# Minibinder variants against a bacterial glutaredoxin

The binder covered a patch of bacterial glutaredoxin where a loop runs into the start of a helix. Tyrosine, proline and methionine side chains gave the patch a largely nonpolar centre, with lysine and arginine around its rim.

Target sequence: MAKVEIYTKAYCPYCMRAVMLLRQKQVAYNEYRIDQQPELRPQMLERANGGSTVPQIFINDQHIGGCDEMMALEARGELDPLLA

Starting design, a helical minibinder of 83 residues: ALERFKEIRDILQDYLDNPGEDHSDVSEQFLKDASELVFEVASRKFPDLFDEFTEGFRGDDFTAKEFVRFLNRYVKKLVALLQ

Modelled complex:
Amino acid sequence: MAKVEIYTKAYCPYCMRAVMLLRQKQVAYNEYRIDQQPELRPQMLERANGGSTVPQIFINDQHIGGCDEMMALEARGELDPLLA
Amino acid sequence: ALERFKEIRDILQDYLDNPGEDHSDVSEQFLKDASELVFEVASRKFPDLFDEFTEGFRGDDFTAKEFVRFLNRYVKKLVALLQ
């Protein structure tokens, strides 16, 4: 099973959409709430190569991007191989 | 799903209409669960609505009140469409 990490915050529809896709695929994920632990925001910025918005998604330590990027992978059939 | 959306609509509308009252039932988890139900139904049955819901929020700066107003707009649309 892939290691999946997602950075999120409260009241974030794109975060919710991304999590919903992961749950639909029955993928376990670690959620990092940057609004609950302020130290997570600079961590996210460093790992996301300057990506400052949520969500930010990592699969096996590979930076996927945000919700749009993950949805694009899904639309191309490329997400499932990464999650295997 | 129609009856649950009617309940959600009434709860969210009460939140918006009565700001001085106790709304502990409108928790972060409640709003997450309601949003997921909107996503589930819209993605399966109403793709234009689903696209609008996902595009209607482009930042991460929503307050709770702004998010409730945003969410209830789409809950109301789903109630109308499912009747």

All structures and outcomes here were computed by a predictive model, and real binding may differ. Each round ranked one variant against the parent, meaning the best design up to that point. Replacements were always in the binder. The starting design could not be placed reliably on the target.

Round 1. Introducing L31F gave a decline in predicted binding. The replacement put an aromatic ring in place of a leucine in the binder's second helix. Neither design had a dependable position on the target, so contacts could not explain the decline. The starting design remained the parent.

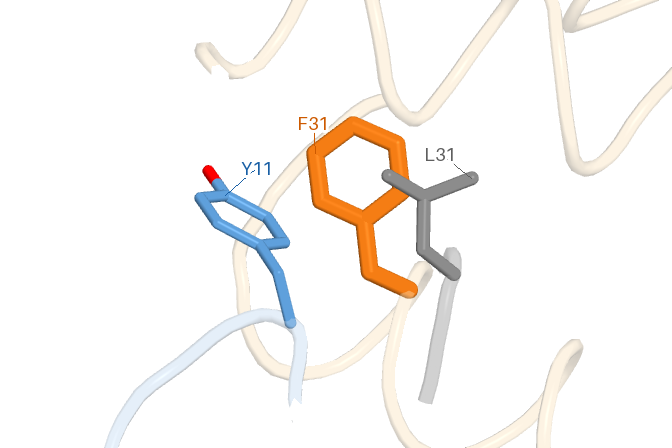
L31F near target Y11, with the old side chain in gray, the new one in orange and the target residue in blue. Only one of the repeated predictions is pictured each time, with dashes for its possible hydrogen bonds; a bond that most other predictions lack is treated as absent in the text.

Round 2. D60E was evaluated, and the variant was predicted to bind about as tightly as the parent. This lengthened an acidic loop side chain by one carbon while keeping its charge. The placement of the binder stayed uncertain, leaving no contacts to compare, and D60 was retained.

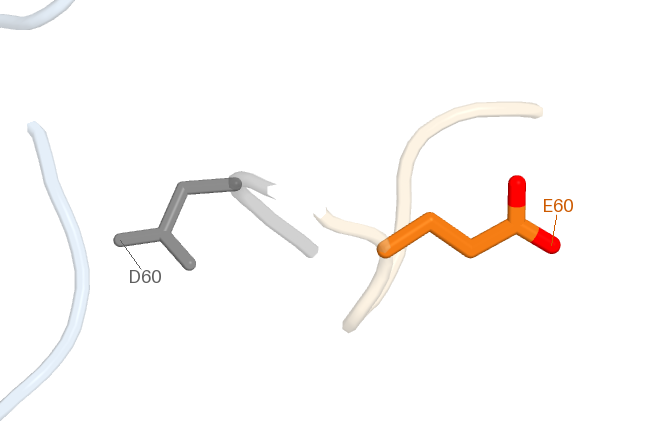
D60E, with the old binder laid onto the new pose and no target residue close enough to draw.

Round 3. After R58K, modelled binding moved neither up nor down. One long, positively charged side chain replaced another in the loop following the third helix. The model still found no convincing way to seat the binder, and the replacement was dropped.

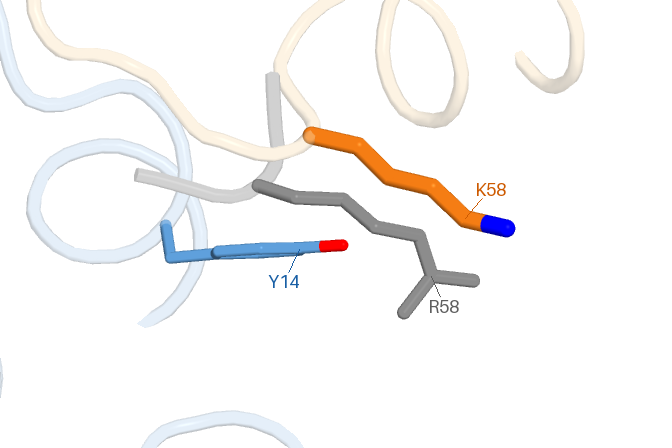
R58K, shown with target Y14.

Round 4. Under S43E+R58E, the predicted interaction with the target was favoured over that of the parent. The binder now took up a defined position. In its second helix, E43 lay against target R17 and formed a salt bridge with it, a pairing unavailable to a short, neutral serine. In the loop, E58 made no consistent contact.

Both replacements made the binder more negative, which may have suited the basic rim of the patch. They arrived together, however, so neither could be given the credit, and the presence of a salt bridge did not prove that it was needed. The double variant became the parent.

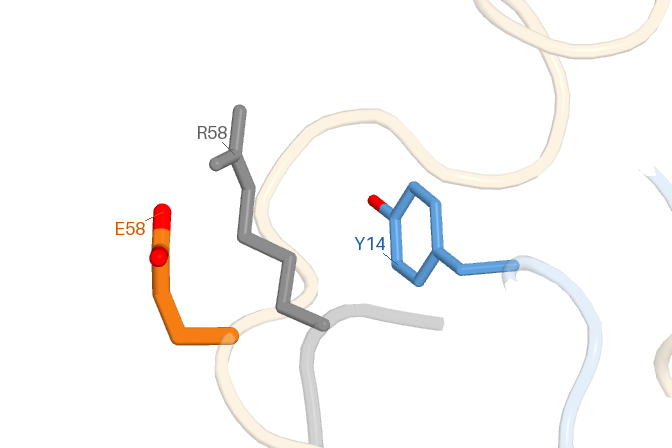
The R58E replacement, shown with target Y14.

Round 5. Introducing N72L produced no real shift in predicted binding. This position in the fourth helix had no lasting contact with the target as either asparagine or leucine, so the added nonpolar surface probably had nothing to cover. Elsewhere, binder E40 lost its contact with target M20 at no evident cost. The parent kept N72.

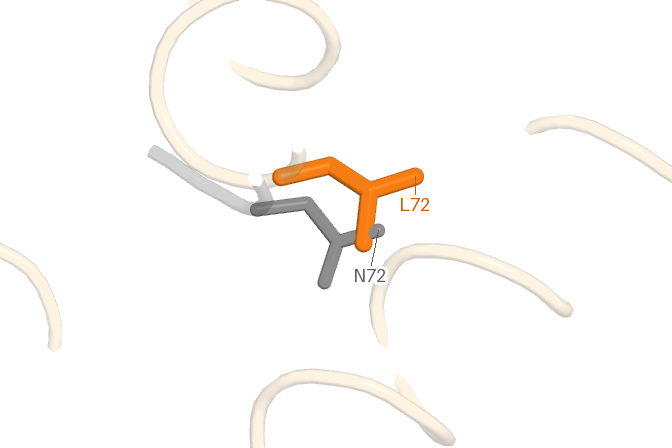
N72L, with no target residue near enough to be shown.

Round 6. F39I was evaluated, and the result was a far tighter predicted binder than the parent. From the second helix, F39 had rested on target M16 and M20, whereas I39 touched only M20. Binder F53 now met target P13, and the backbone of binder G59 made a hydrogen bond to target K9. Binder E28 and E40 left target Y11 and M20, respectively, and a backbone hydrogen bond from binder P47 to target R17 disappeared.

Such widespread changes suggested that the binder had settled differently. The phenyl ring may have been too bulky, while isoleucine offered a compact nonpolar partner for methionine and let the third helix approach the proline. I39 was carried forward.

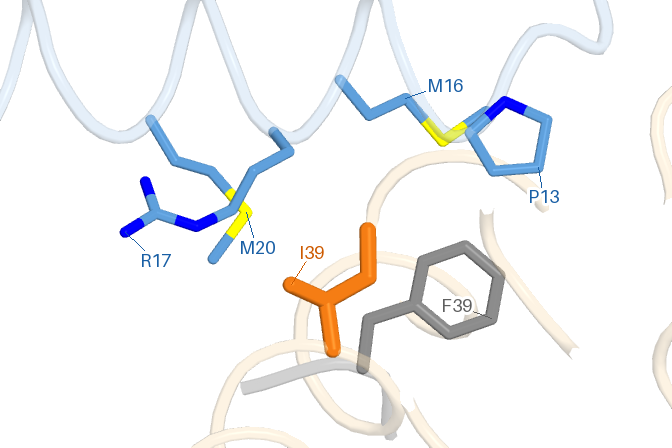
F39I among target P13, M16, R17 and M20, with the old binder laid onto the new pose.

Round 7. After T54M, modelled binding moved upward relative to the parent. T54, in the third helix, had reached only target Y14, but M54 lay across target P13, Y14 and R17. The longer, flexible side chain probably covered the proline and tyrosine rings more fully than threonine could. Binder E28 also moved away from the like charge of target D35, which may have helped, while binder F50 lost contact with target R17. This variant became the parent.

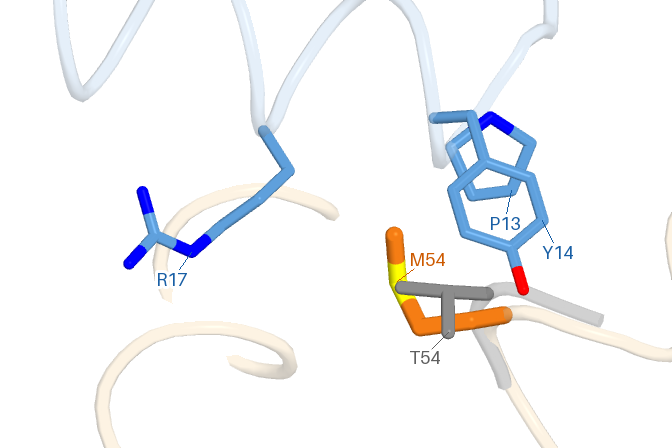
T54M, shown with target P13, Y14 and R17.

Round 8. Under E36H+I39T, the predicted interaction was strongly disfavoured. Both positions lay in the second helix. E36 had leaned on target M20 and formed a salt bridge with target R23. H36 touched target M16 and M20 and made a hydrogen bond to the M16 backbone, but the salt bridge was gone. T39 only grazed M20, and binder E43 and M54 both stopped packing against target R17.

Losing a charge pair and placing a small polar residue beside methionine were both plausible costs, though their shares could not be separated. The parent kept E36 and I39.

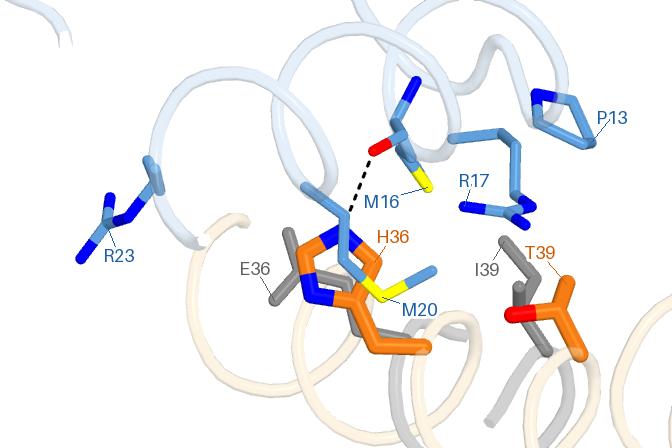
E36H+I39T, shown with target P13, M16, R17, M20 and R23.

Round 9. Introducing I39F brought a large decline in predicted binding. The restored ring again reached target M16 as well as M20. Binder E28 and L31 gained contact with target Y11, and binder F50 with target P13. In exchange, binder F53 left P13, and binder E43 and M54 no longer lay against target R17.

This agreed with round 6, since in both comparisons F53 met the proline only when position 39 was isoleucine. The larger residue touched more of the target itself but appeared to spoil the fit of other side chains. I39 stayed.

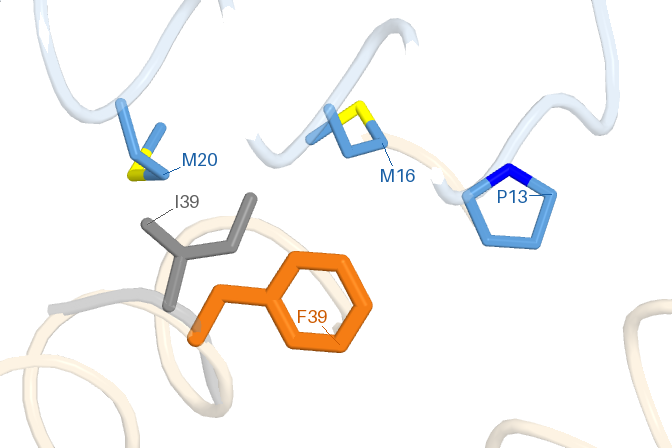
I39F beside target P13, M16 and M20, with the old binder laid onto the new pose.

Round 10. F53I was tested, and the variant was predicted to bind more loosely than the parent. F53 had extended from the third helix onto target P13, whereas I53 held no stable contact. Aromatic rings often stack well against proline, and isoleucine probably lacked the reach and flat face to do so. A new contact between binder I39 and target M16 did not make up the difference, and F53 was retained.

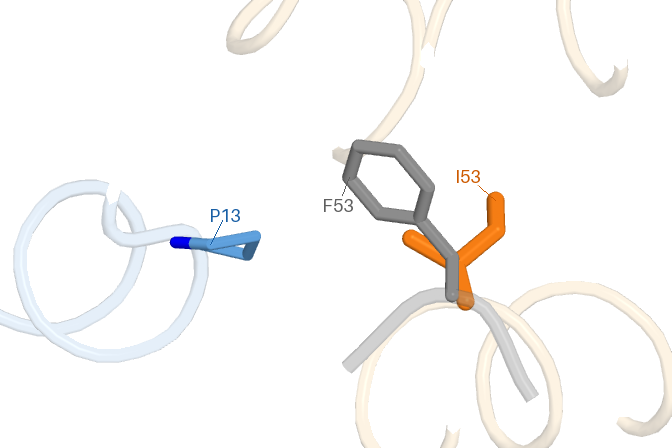
F53I, shown with target P13.

Round 11. After F57S, computed binding rose above that of the parent. F57, in the third helix, had contacted target K9, C12 and P13, and serine kept only P13. New packing appeared along the second helix, where binder L31, K32 and I39 met target Y11, M16 and P13, respectively. Binder M54 lost target R17, and binder D60 lost its salt bridge with target K9.

A small residue here may have relieved crowding against the target loop and allowed the second helix to sit closer. S57 was carried forward into the new parent.

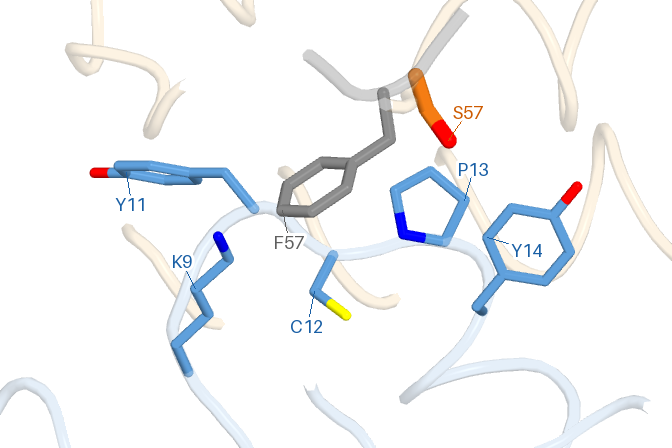
F57S, shown with target K9, Y11, C12, P13 and Y14.

Round 12. Under F62L, the predicted interaction was essentially unaffected. The loop residue F62 had rested against target Y11, which leucine hardly reached. Binder M54 regained target R17, while binder K32 left target M16 and binder E58 lost a hydrogen bond to target Y14. Either these changes balanced or the ring at position 62 contributed little. The parent kept F62.

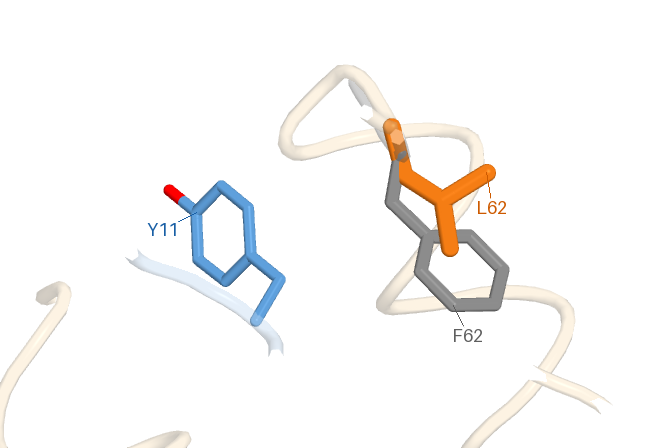
F62L, shown with target Y11.

Round 13. Introducing E58R left predicted binding about where it was. In this parent, loop residue E58 lay against target Y14 and made a hydrogen bond to it. Arginine did both and added a salt bridge with target D68. Exposed charge pairs often yield little because water competes for them, which may explain the tie. The result also indicated that the glutamate from round 4 was dispensable in this background, although it stayed in the parent.

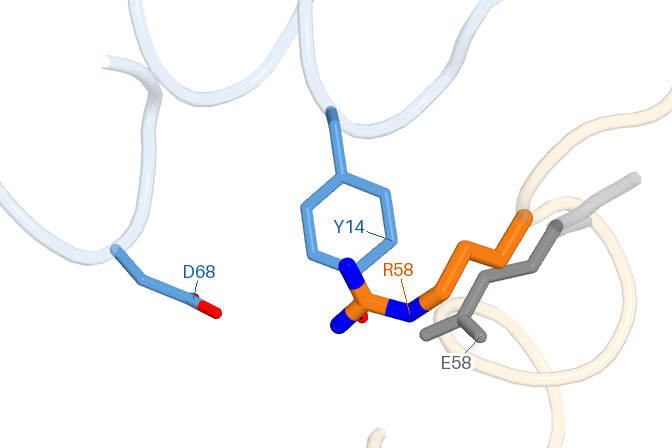
E58R, shown with target Y14 and D68.

Round 14. E43R was evaluated, and the variant was modelled as about as tight a binder as the parent. Reversing this second-helix charge removed the salt bridge with target R17, and R43 only brushed that residue. Binder F50 and M54 came into contact with R17 instead, and binder E28 met target Y11. The new packing may have compensated, or the salt bridge may have been worth little by this stage. E43 was retained.

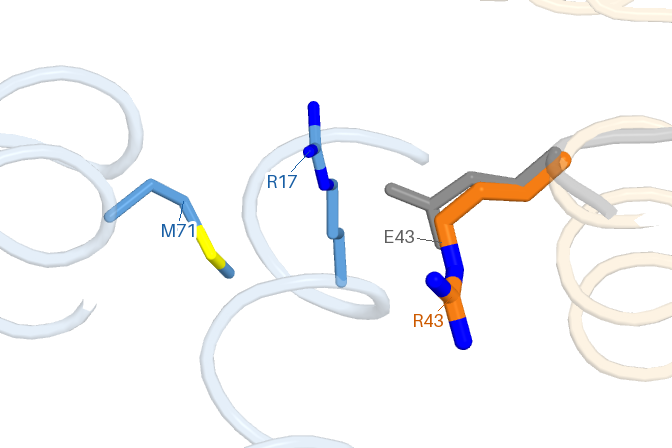
E43R, shown with target R17 and M71.

Round 15. After F67V, modelled binding moved downward. From the fourth helix, F67 had spanned target Y11 and P13, but valine reached only Y11. Binder L31 and F62 also lost Y11, and the salt bridge from binder D61 to target K9 broke. Binder S35 gained packing and a hydrogen bond with Y11, and binder E36 met target M16, without restoring the balance. Valine was probably too short to fill the space between tyrosine and proline, and the parent kept F67.

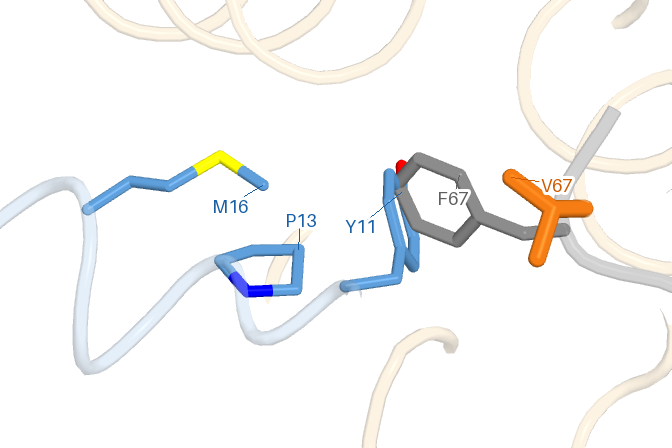
F67V, shown with target Y11, P13 and M16.

Round 16. Under S57W+F67W, the predicted interaction was disfavoured. W57 pressed against target Y11, C12 and P13 and made a hydrogen bond to the Y11 backbone, while W67 kept the same partners as phenylalanine. Binder I39 gained target M16, and the backbone of binder G59 made a hydrogen bond to target K9. Binder E58, however, lost both its packing and its hydrogen bond with target Y14.

Renewed crowding at position 57 would fit round 11, but the larger ring at position 67 could also have been responsible. Neither replacement was kept.

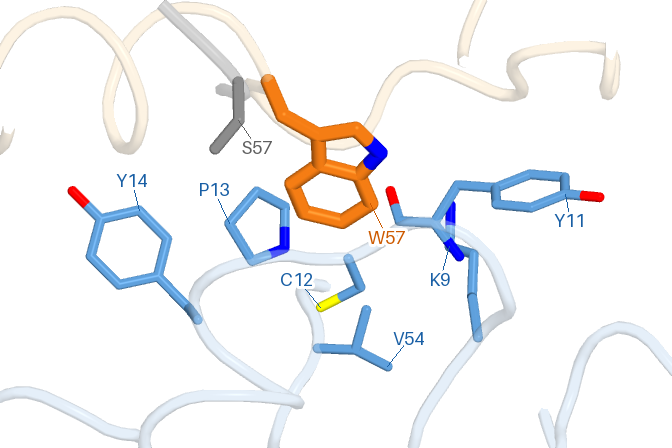
The S57W replacement, shown with target K9, Y11, C12, P13, Y14 and V54.

The best design overall was the round 11 variant, which carried F39I+S43E+T54M+F57S+R58E. It ranked far above the starting design, and its interface was predicted with confidence.

Final sequence: ALERFKEIRDILQDYLDNPGEDHSDVSEQFLKDASELVIEVAERKFPDLFDEFMEGSEGDDFTAKEFVRFLNRYVKKLVALLQ

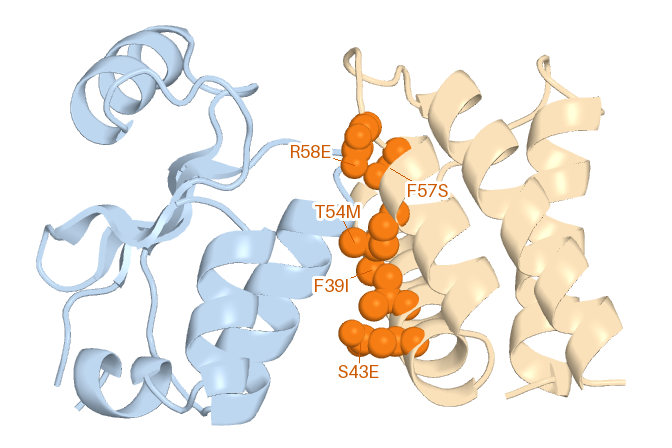
The whole final complex, with the target in pale blue, the binder in pale orange and the side chains that differ from the start as orange spheres.

The predictions favoured a binder that enclosed target P13 and its neighbours Y11, Y14 and M20 with side chains of well-matched size. On the binder, this meant a compact nonpolar isoleucine at 39, phenylalanines at 53 and 67, a long, flexible methionine at 54 and a small serine at 57.

Around that centre, the best model paired binder E28, E36, E43 and D61 with target R33, R23, R17 and K9, respectively. An acidic rim was therefore compatible with the target, but no single salt bridge was shown to be essential. Positions 43 and 58 each accepted either charge, and positions 62 and 72 tolerated leucine.

The changes to avoid, according to the predictions, were bulky rings at 39 or 57, smaller branched residues at 53 or 67, and the combination E36H+I39T. Phenylalanine at 31 also fared worse, though only in a design of uncertain placement. Extra contacts from one side chain were a poor guide to predicted binding, which appeared to depend more on how well the helices sat on the patch together.